# Reshaping a nanobody against a DUF4129 domain-containing protein

A helical surface that mixes very small side chains with long charged ones poses two problems at once. Alanine and glycine offer little to pack against, while the neighboring arginines and glutamates are costly to pull away from water unless they find polar partners. The site considered here, on a DUF4129 domain-containing protein from Pseudonocardiaceae, is such a surface.

Target sequence: MTRAGDPWAVARQARTLNEAHDAVGRLRPPPSGEMPVWLEFYRRSAAVYAEVAETDRGHHHEALYWAGREARMAEEIDSRIRSGARAD

Starting nanobody: QVQLQESGGGLVQAGGSLRLSCAASGRSFYLLKFGWYRQAPGKEREFVATISALGRTKYADSVKGRFTISRDNAKNTVYLQMNSLKPEDTAVYYCAARNILDGGPSNLEKGYSYWGQGTQVTVSS

Computed backbone of the complex, before any changes:
């Protein structure tokens, strides 16, 4: 049994789109979460879906769609963080 | 889009070690797969190692157990730790990358879109 404490361990091992959806869903921050927490979530979930696109060939296009969606959300948050830092 | 710059090459005696670094520009590092390739004079460029966006690695048989590829997402850098170096490891080493969002199954399994300029590794007897 792997050690508890790495919440993304199961998600990194996902090999199907359904497994990715389930694992990522369990890791989703609450709506009130801080921007850095959401940024990390979107970045990691994008990578999970992108890997699954290669292991679940029957859902390749849909998995890439989800990877792209999560990556776009990450970029939007990253841009806000950069703009806020510059405004100081 | 993405620019790659290798460093860490040089001259080393057989049995020695070097660590190569590949710095990636831009903000999409977390979406990149990386590979190291090498080309010796008069030979075709050959695969050395790859690392996926999630950190899964593969190695050429000739380097297994001696080389380790790793990535540091916080520093936007990929490393190749080369131990127990042999004269036949002498080559220009190239870092290569592919954005995992660029599409589905490529008929180009070596379809890396971004390449560094290379760093020379010379292993003397």
């Amino acid at each position: 049994m792997t050690r508890a404490g790495d919440p993304w361990a199961v998600a990194r091992q996902a090999r199907t789109l359904n497994e990715a959806h389930d694992a990522v869903g369990r890791l989703r921050p609450p709506p009130s979460g801080e921007m850095p927490v959401w940024l990390e979530f979107y970045r990691r979930s994008a990578a999970v879906y992108a890997e699954v696109a290669e292991t679940d060939r029957g859902h390749h296009h849909e998995a890439l769609y989800w990877a792209g969606r999560e990556a776009r959300m990450a970029e939007e948050i990253d841009s806000r963080i950069r703009s806020g830092a510059r405004a100081d | 889009q993405v620019q790659l710059q290798e460093s860490g090459g040089g001259l080393v005696q057989a049995g020695g070690s070097l660590r190569l670094s590949c710095a990636a520009s831009g903000r999409s590092f977390y979406l990149l797969k990386f590979g190291w390739y090498r080309q010796a004079p008069g030979k075709e460029r050959e695969f050395v190692a790859t690392i996926s966006a999630l950190g899964r690695t593969k190695y050429a048989d000739s380097v297994k157990g001696r080389f380790t590829i790793s990535r540091d997402n916080a520093k936007n850098t990929v490393y190749l730790q080369m131990n127990s170096l042999k004269p036949e490891d002498t080559a220009v080493y190239y870092c290569a990358a592919r954005n995992i969002l660029d599409g589905g199954p490529s008929n180009l399994e070596k379809g890396y879109s971004y390449w560094g300029q290379g760093t020379q590794v010379t292993v003397s007897s």

All structures here are modeled, and every verdict on binding is a prediction computed from those models, with nothing measured. Residues are numbered sequentially along each chain, without an antibody numbering scheme. Every substitution is in the nanobody, and each design is built on the current lead, initially the starting sequence.

## Design 1: glutamine in place of Arg27, glutamate in place of Arg56

In CDR1, Arg27 forms a salt bridge with target Asp78, rests against target Arg82 and lies near target Arg43. In CDR2, Arg56 hydrogen-bonds to the backbone of target Arg12, close to target Arg15. With both substitutions, the binder is predicted to bind more weakly than the current lead.

Glu56 pairs with target Arg15, but Gln27 finds no lasting partner. Relieving like-charge crowding apparently does not repay the lost interactions.

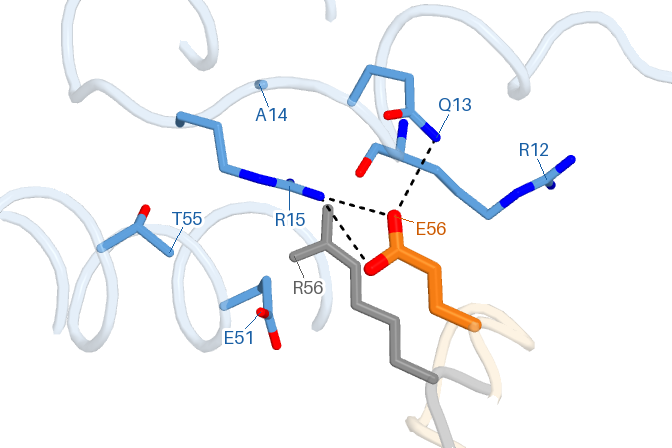
Glutamate in place of Arg56 near target Arg12, Arg15 and Glu51, with the old side chain gray, the new one orange and target residues blue. Only one of the repeated predictions is pictured each time, with dashes for its possible hydrogen bonds; the description keeps to bonds found in a majority of the models.

## Design 2: tryptophan in place of Arg27

Here Arg27, the partner of target Asp78, changes alone. As a result, predicted affinity drops.

Trp27 settles on no target residue. The salt bridge probably makes arginine worth having despite the positive charges around it.

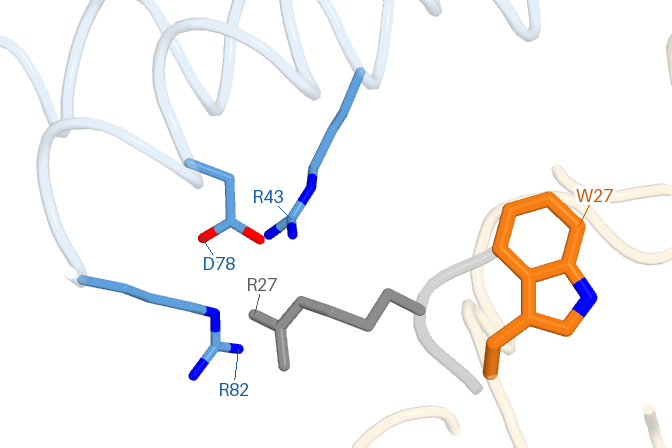
Tryptophan in place of Arg27, with target Arg43, Asp78 and Arg82.

## Design 3: serine in place of Pro105

Pro105, in CDR3, only grazes target Arg57. Judged against the current lead, the serine variant's modeled hold is about equally firm.

Ser105 makes no persistent contact, and proline's rigid ring seems dispensable here. A tie leaves the lead unchanged.

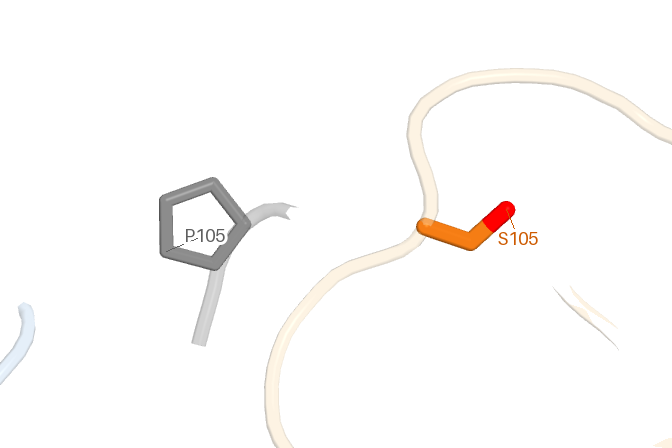
Serine in place of Pro105, with the old binder overlaid on the new pose.

## Design 4: glycine in place of Ser106

The neighboring Ser106 has no regular partner on the target. The glycine variant is predicted to bind about as strongly as the current lead.

Gly106 is equally unengaged, so removing the side chain likely takes nothing from the interface.

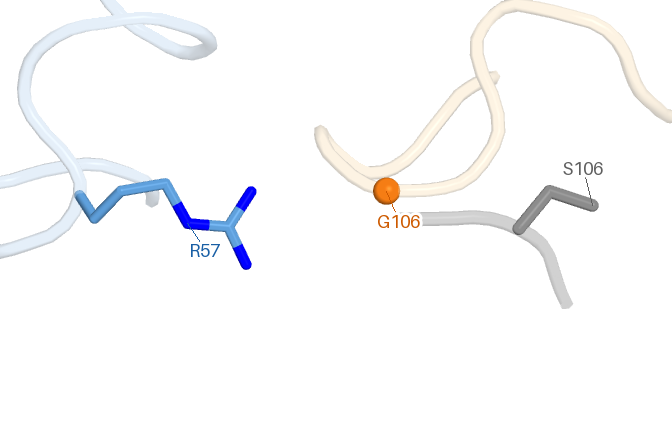
Glycine in place of Ser106 near target Arg57, with the old binder overlaid on the new pose.

## Design 5: tryptophan in place of Leu101

Leu101, in CDR3, lies against target Ala67 and Gly68. With tryptophan there, much of the predicted affinity is lost.

Trp101 covers target Gly68 and Ala71 instead. Binder Leu31 picks up target Glu75, but binder Arg56 loses its hydrogen bond to target Arg12. These distant changes suggest that the large ring shifts the whole nanobody.

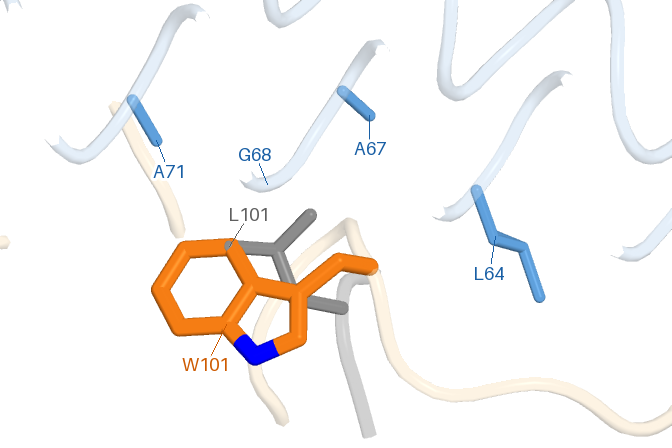
Tryptophan in place of Leu101, with target Leu64, Ala67, Gly68 and Ala71.

## Design 6: tyrosine in place of Leu54, glutamine in place of Arg56

Leu54, in CDR2, nestles among target Arg12, Ala47, Val48 and Glu51, while Arg56 bonds to the backbone of that same Arg12. The variant's computed hold is far looser than the current lead's.

The model finds no reliable placement for it, so new contacts cannot be read. Tyrosine may overfill the leucine's space, and glutamine may be too short to keep the hydrogen bond.

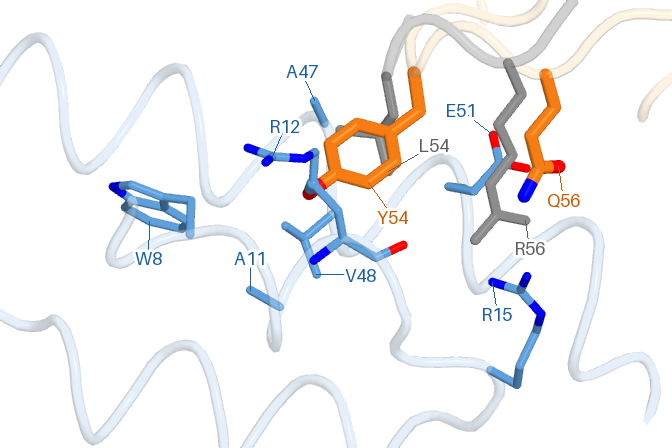
Tyrosine in place of Leu54 and glutamine in place of Arg56, with target Arg12, Arg15, Val48 and Glu51.

## Design 7: proline in place of Gly104, threonine in place of Pro105

These CDR3 residues brush target His60 and Arg57, respectively. The resulting binder is expected to bind about as well as the current lead.

Pro104 still skims target His60, and Thr105 just reaches target Glu54. Such marginal contacts probably contribute little.

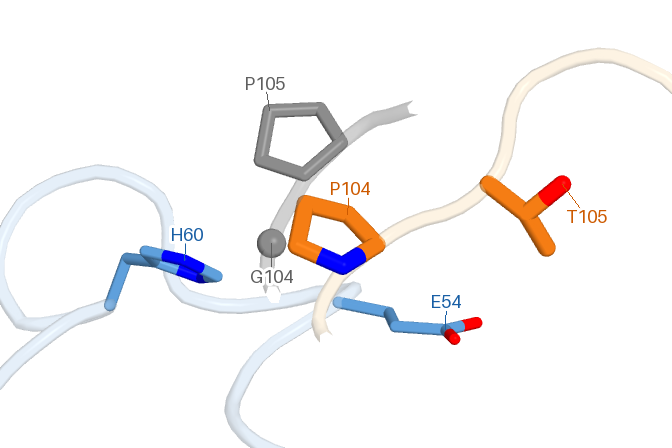
Proline in place of Gly104 and threonine in place of Pro105 near target Glu54 and His60, with the old binder overlaid on the new pose.

## Design 8: serine in place of Tyr30, glycine in place of Ser52

Tyr30 of CDR1 leans on target Arg43, and Ser52 of CDR2 lightly touches target Glu51. Together, the substitutions cost a great deal of predicted affinity.

Ser30 scarcely reaches target Arg43, which binder Leu31 now meets, and Gly52 stays in faint contact with target Glu51. An aromatic ring suits arginine's long, flat-tipped side chain, so its removal is a plausible cause, though glycine may also loosen CDR2.

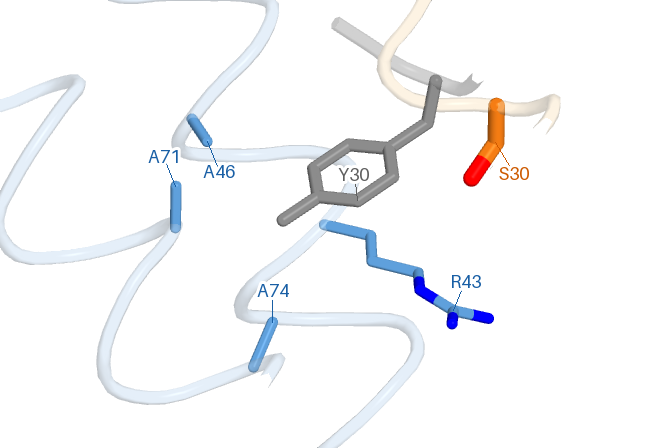
Serine in place of Tyr30, with target Arg43, Ala46, Ala71 and Ala74.

## Design 9: leucine in place of Pro105

Pro105, with its glancing contact to target Arg57, now gives way to a larger hydrophobic residue. The modeled hold is neither clearly firmer nor looser than the current lead's.

Leu105 gains no stable contact, and binder Leu101 slips off target Gly68 at no evident cost. Position 105 appears to tolerate varied chemistry.

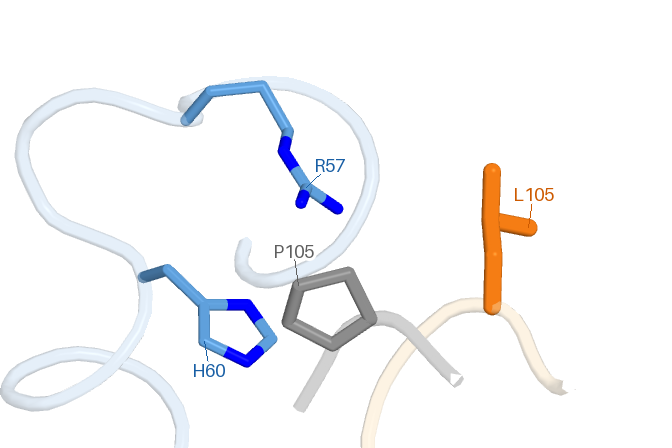
Leucine in place of Pro105, with target Arg57 and His60.

## Design 10: phenylalanine in place of Arg27, tyrosine in place of Leu54

Arg27 pairs with target Asp78, and Leu54 sits among target Arg12, Ala47, Val48 and Glu51. With aromatic rings at both positions, the binder is predicted to bind far more weakly than the current lead.

No trustworthy binding geometry emerges. Both designs containing Tyr54 behave this way, which suggests crowding there, although tyrosine is never tested alone.

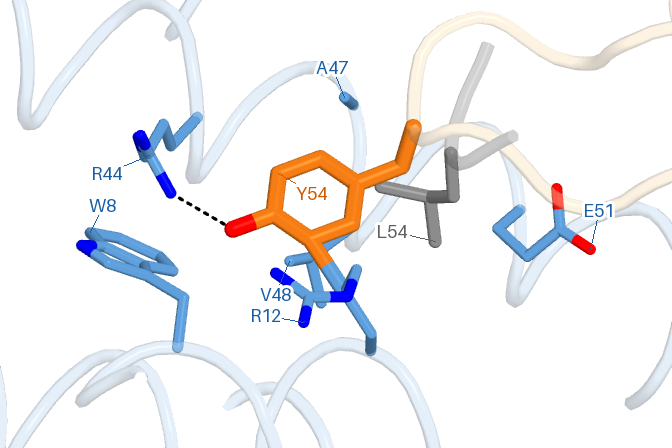
Tyrosine in place of Leu54, with target Trp8, Arg12, Ala47, Val48 and Glu51.

## Design 11: valine in place of Ala53

Ala53, in CDR2, only just reaches target Ala47. As a result of the substitution, predicted affinity is gained, and this design becomes the current lead.

Val53 presses against target Ala47 and Glu51, and binder Arg27 adds a salt bridge to target Glu75. Two extra methyl groups plausibly fill the gap left between facing alanines.

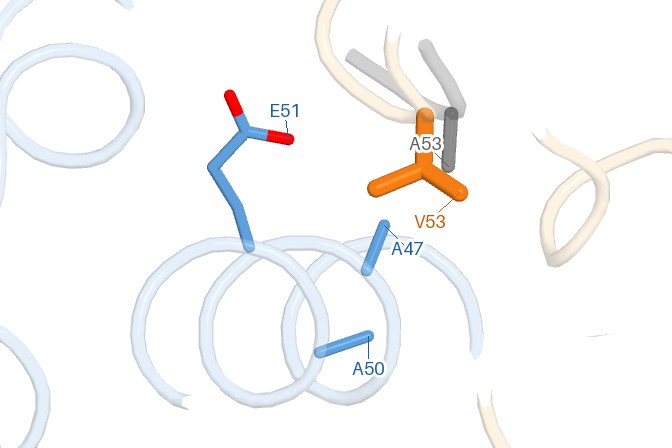
Valine in place of Ala53, with target Ala47, Ala50 and Glu51.

## Design 12: asparagine in place of Lys58, isoleucine in place of Gly104

In the current lead, neither Lys58 of CDR2 nor Gly104 of CDR3 consistently meets the target. Judged against that lead, the variant's computed hold is firmer, and both substitutions are carried forward with Val53.

Neither new residue engages the target, so direct contacts do not explain the gain, and neither can be credited alone.

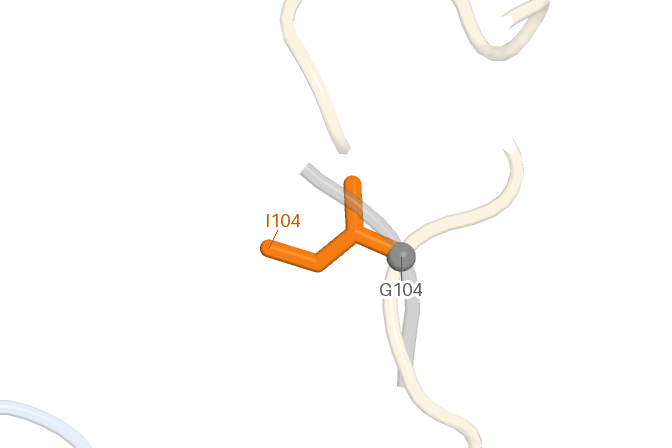
Isoleucine in place of Gly104, with no target residue near enough to draw.

## Design 13: serine in place of Gly111

Gly111 lies late in CDR3, with no sustained target contact. The serine variant is predicted to bind more weakly than the current lead.

Ser111 has no partner either. Contacts offer no explanation, but glycine may permit a backbone shape that serine disfavors.

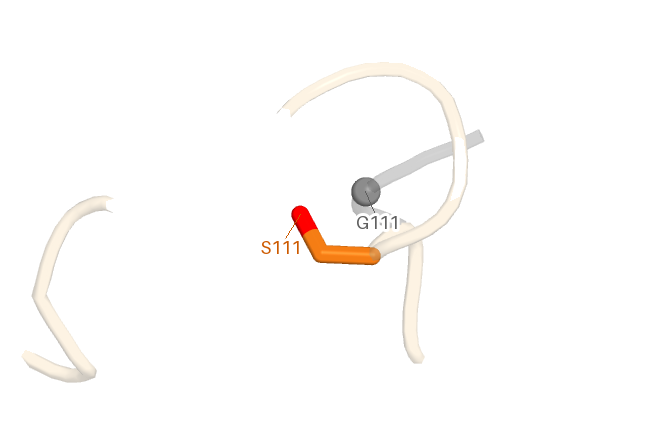
Serine in place of Gly111, with no target residue in range.

## Design 14: serine in place of Gly55

Gly55, in CDR2, also lacks a regular target partner. With serine there, predicted affinity is essentially neither gained nor lost, and the lead keeps glycine.

Ser55 adds no contact. This part of the loop seems to have room for a small side chain.

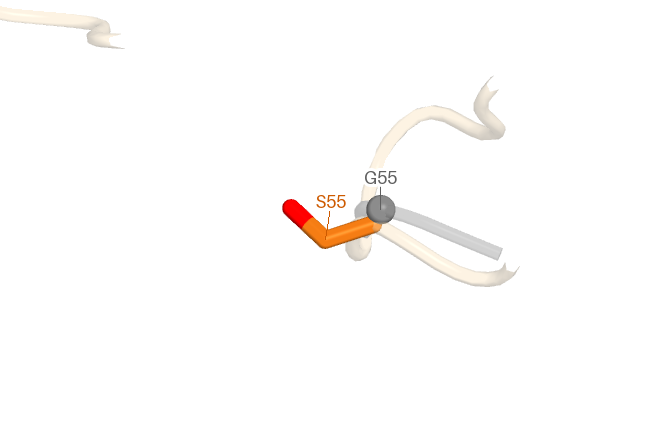
Serine in place of Gly55, with no target residue near enough to show.

## Design 15: glycine in place of Ser106, aspartate in place of Asn107

Neither CDR3 residue stays in touch with the target. The variant's modeled hold is looser than the current lead's.

The replacements remain unengaged, but binder Val53 loses a backbone hydrogen bond that it makes to target Glu51 in the lead. Gly106 alone is neutral in the starting nanobody, so suspicion falls on the added negative charge or on the combination.

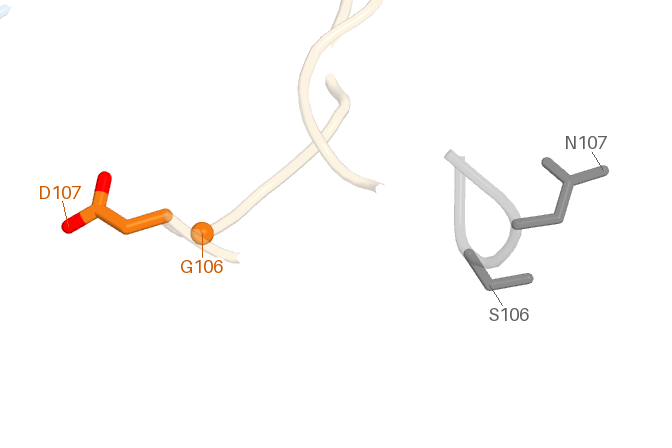
Glycine in place of Ser106 and aspartate in place of Asn107, with the old binder overlaid on the new pose.

## Design 16: phenylalanine in place of Ile100

In the current lead, Ile100 of CDR3 rests on target Ala50 and Glu54. The substitution lowers predicted affinity.

Phe100 keeps target Glu54 but leaves Ala50, and binder Arg98 loses a salt bridge to that glutamate. The ring probably fits poorly over the alanine and disturbs the adjacent charge pair.

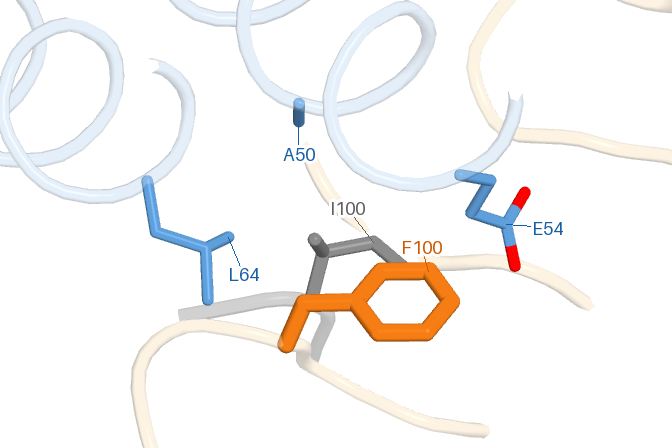
Phenylalanine in place of Ile100, with target Ala50, Glu54 and Leu64.

## Design 17: phenylalanine in place of Leu31, isoleucine in place of Leu101

Leu31 of CDR1 now sits against target Ala46, and Leu101 against target Ala67 and Gly68. The doubly substituted binder is predicted to bind far more weakly than the current lead.

Its position on the target is too uncertain to assign contacts. Extra bulk at position 31 or branching nearer the backbone at 101 could each spoil a close fit over these small residues.

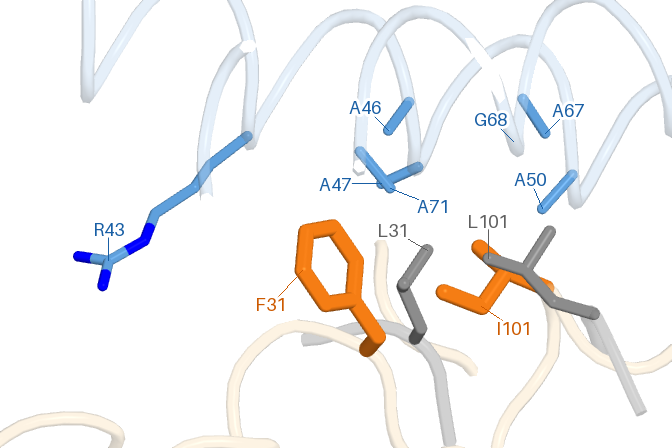
Phenylalanine in place of Leu31 and isoleucine in place of Leu101, with target Ala46, Ala67, Gly68 and Ala71.

## Design 18: valine in place of Ile100, phenylalanine in place of Tyr112

Ile100 contacts target Ala50 and Glu54, whereas Tyr112, also in CDR3, has no consistent partner. Predicted affinity hardly changes, and the lead stands.

Val100 keeps both contacts, and Phe112 remains unengaged. Unlike phenylalanine, valine shares isoleucine's branched shape, which likely preserves the fit.

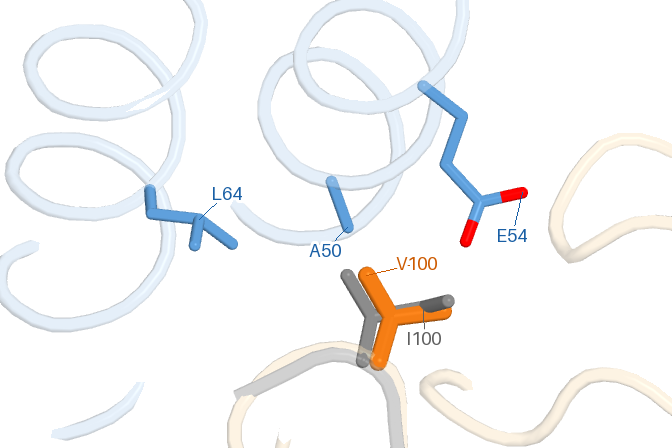
Valine in place of Ile100, with target Ala50, Glu54 and Leu64.

## Design 19: threonine in place of Ser28, alanine in place of Val53

Ser28 of CDR1 makes no lasting contact, while Val53 lies against target Ala47 and forms a backbone hydrogen bond with target Glu51. The variant's computed hold is far looser than the current lead's.

Thr28 gains no partner, and Ala53 keeps the hydrogen bond but loses the packing. Binder Arg27 also releases target Glu75, and binder Ile100 leaves target Glu54. This largely mirrors design 11, pointing to the missing valine, though threonine may contribute.

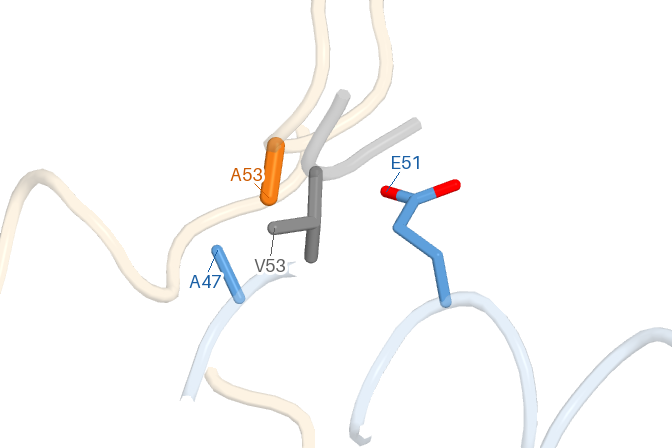
Alanine in place of Val53, with target Ala47 and Glu51.

## The resulting nanobody

The best overall is design 12, with valine in place of Ala53, asparagine in place of Lys58 and isoleucine in place of Gly104. It is predicted to bind far more strongly than the starting nanobody, through a confidently modeled interface.

Final sequence: QVQLQESGGGLVQAGGSLRLSCAASGRSFYLLKFGWYRQAPGKEREFVATISVLGRTNYADSVKGRFTISRDNAKNTVYLQMNSLKPEDTAVYYCAARNILDGIPSNLEKGYSYWGQGTQVTVSS

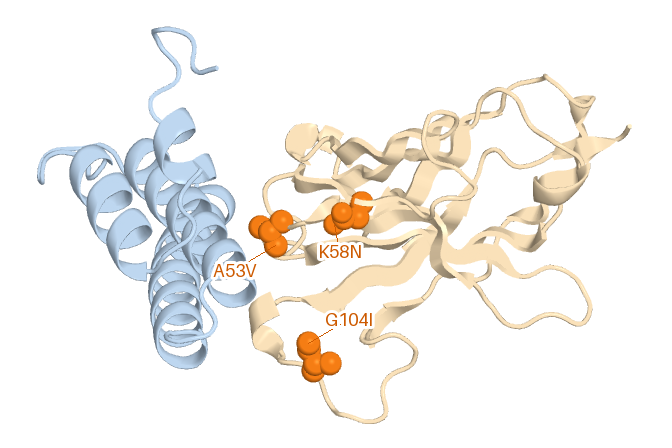
The final complex, with the target pale blue, the binder pale orange and side chains that differ from the start as orange spheres.

## What this target wants from a binder

The predictions favor medium-sized aliphatic side chains over the target's small helical residues: binder Leu31 on target Ala46, Val53 on target Ala47, Leu54 beside target Val48, isoleucine or valine at position 100 on target Ala50, and Leu101 on target Ala67 and Gly68.

Around that core, they favor keeping binder Arg27 paired with target Glu75 and Asp78, and binder Tyr30 against target Arg43. In the final model, binder Lys33 and Arg98 also pair with target Glu54, while binder Ser52 and Arg56 engage target Glu51. Away from the contacts, the predictions favor Asn58 and Ile104 together and glycine at 111, while position 105 is permissive.

They disfavor aromatic rings at binder positions 27, 100 and 101, and possibly at 31 and 54, where rings are tested only alongside other substitutions. They also disfavor giving up a salt-bridging arginine merely because like charges lie nearby. Where a contact falls just short, as at position 53, they favor a small increase in size.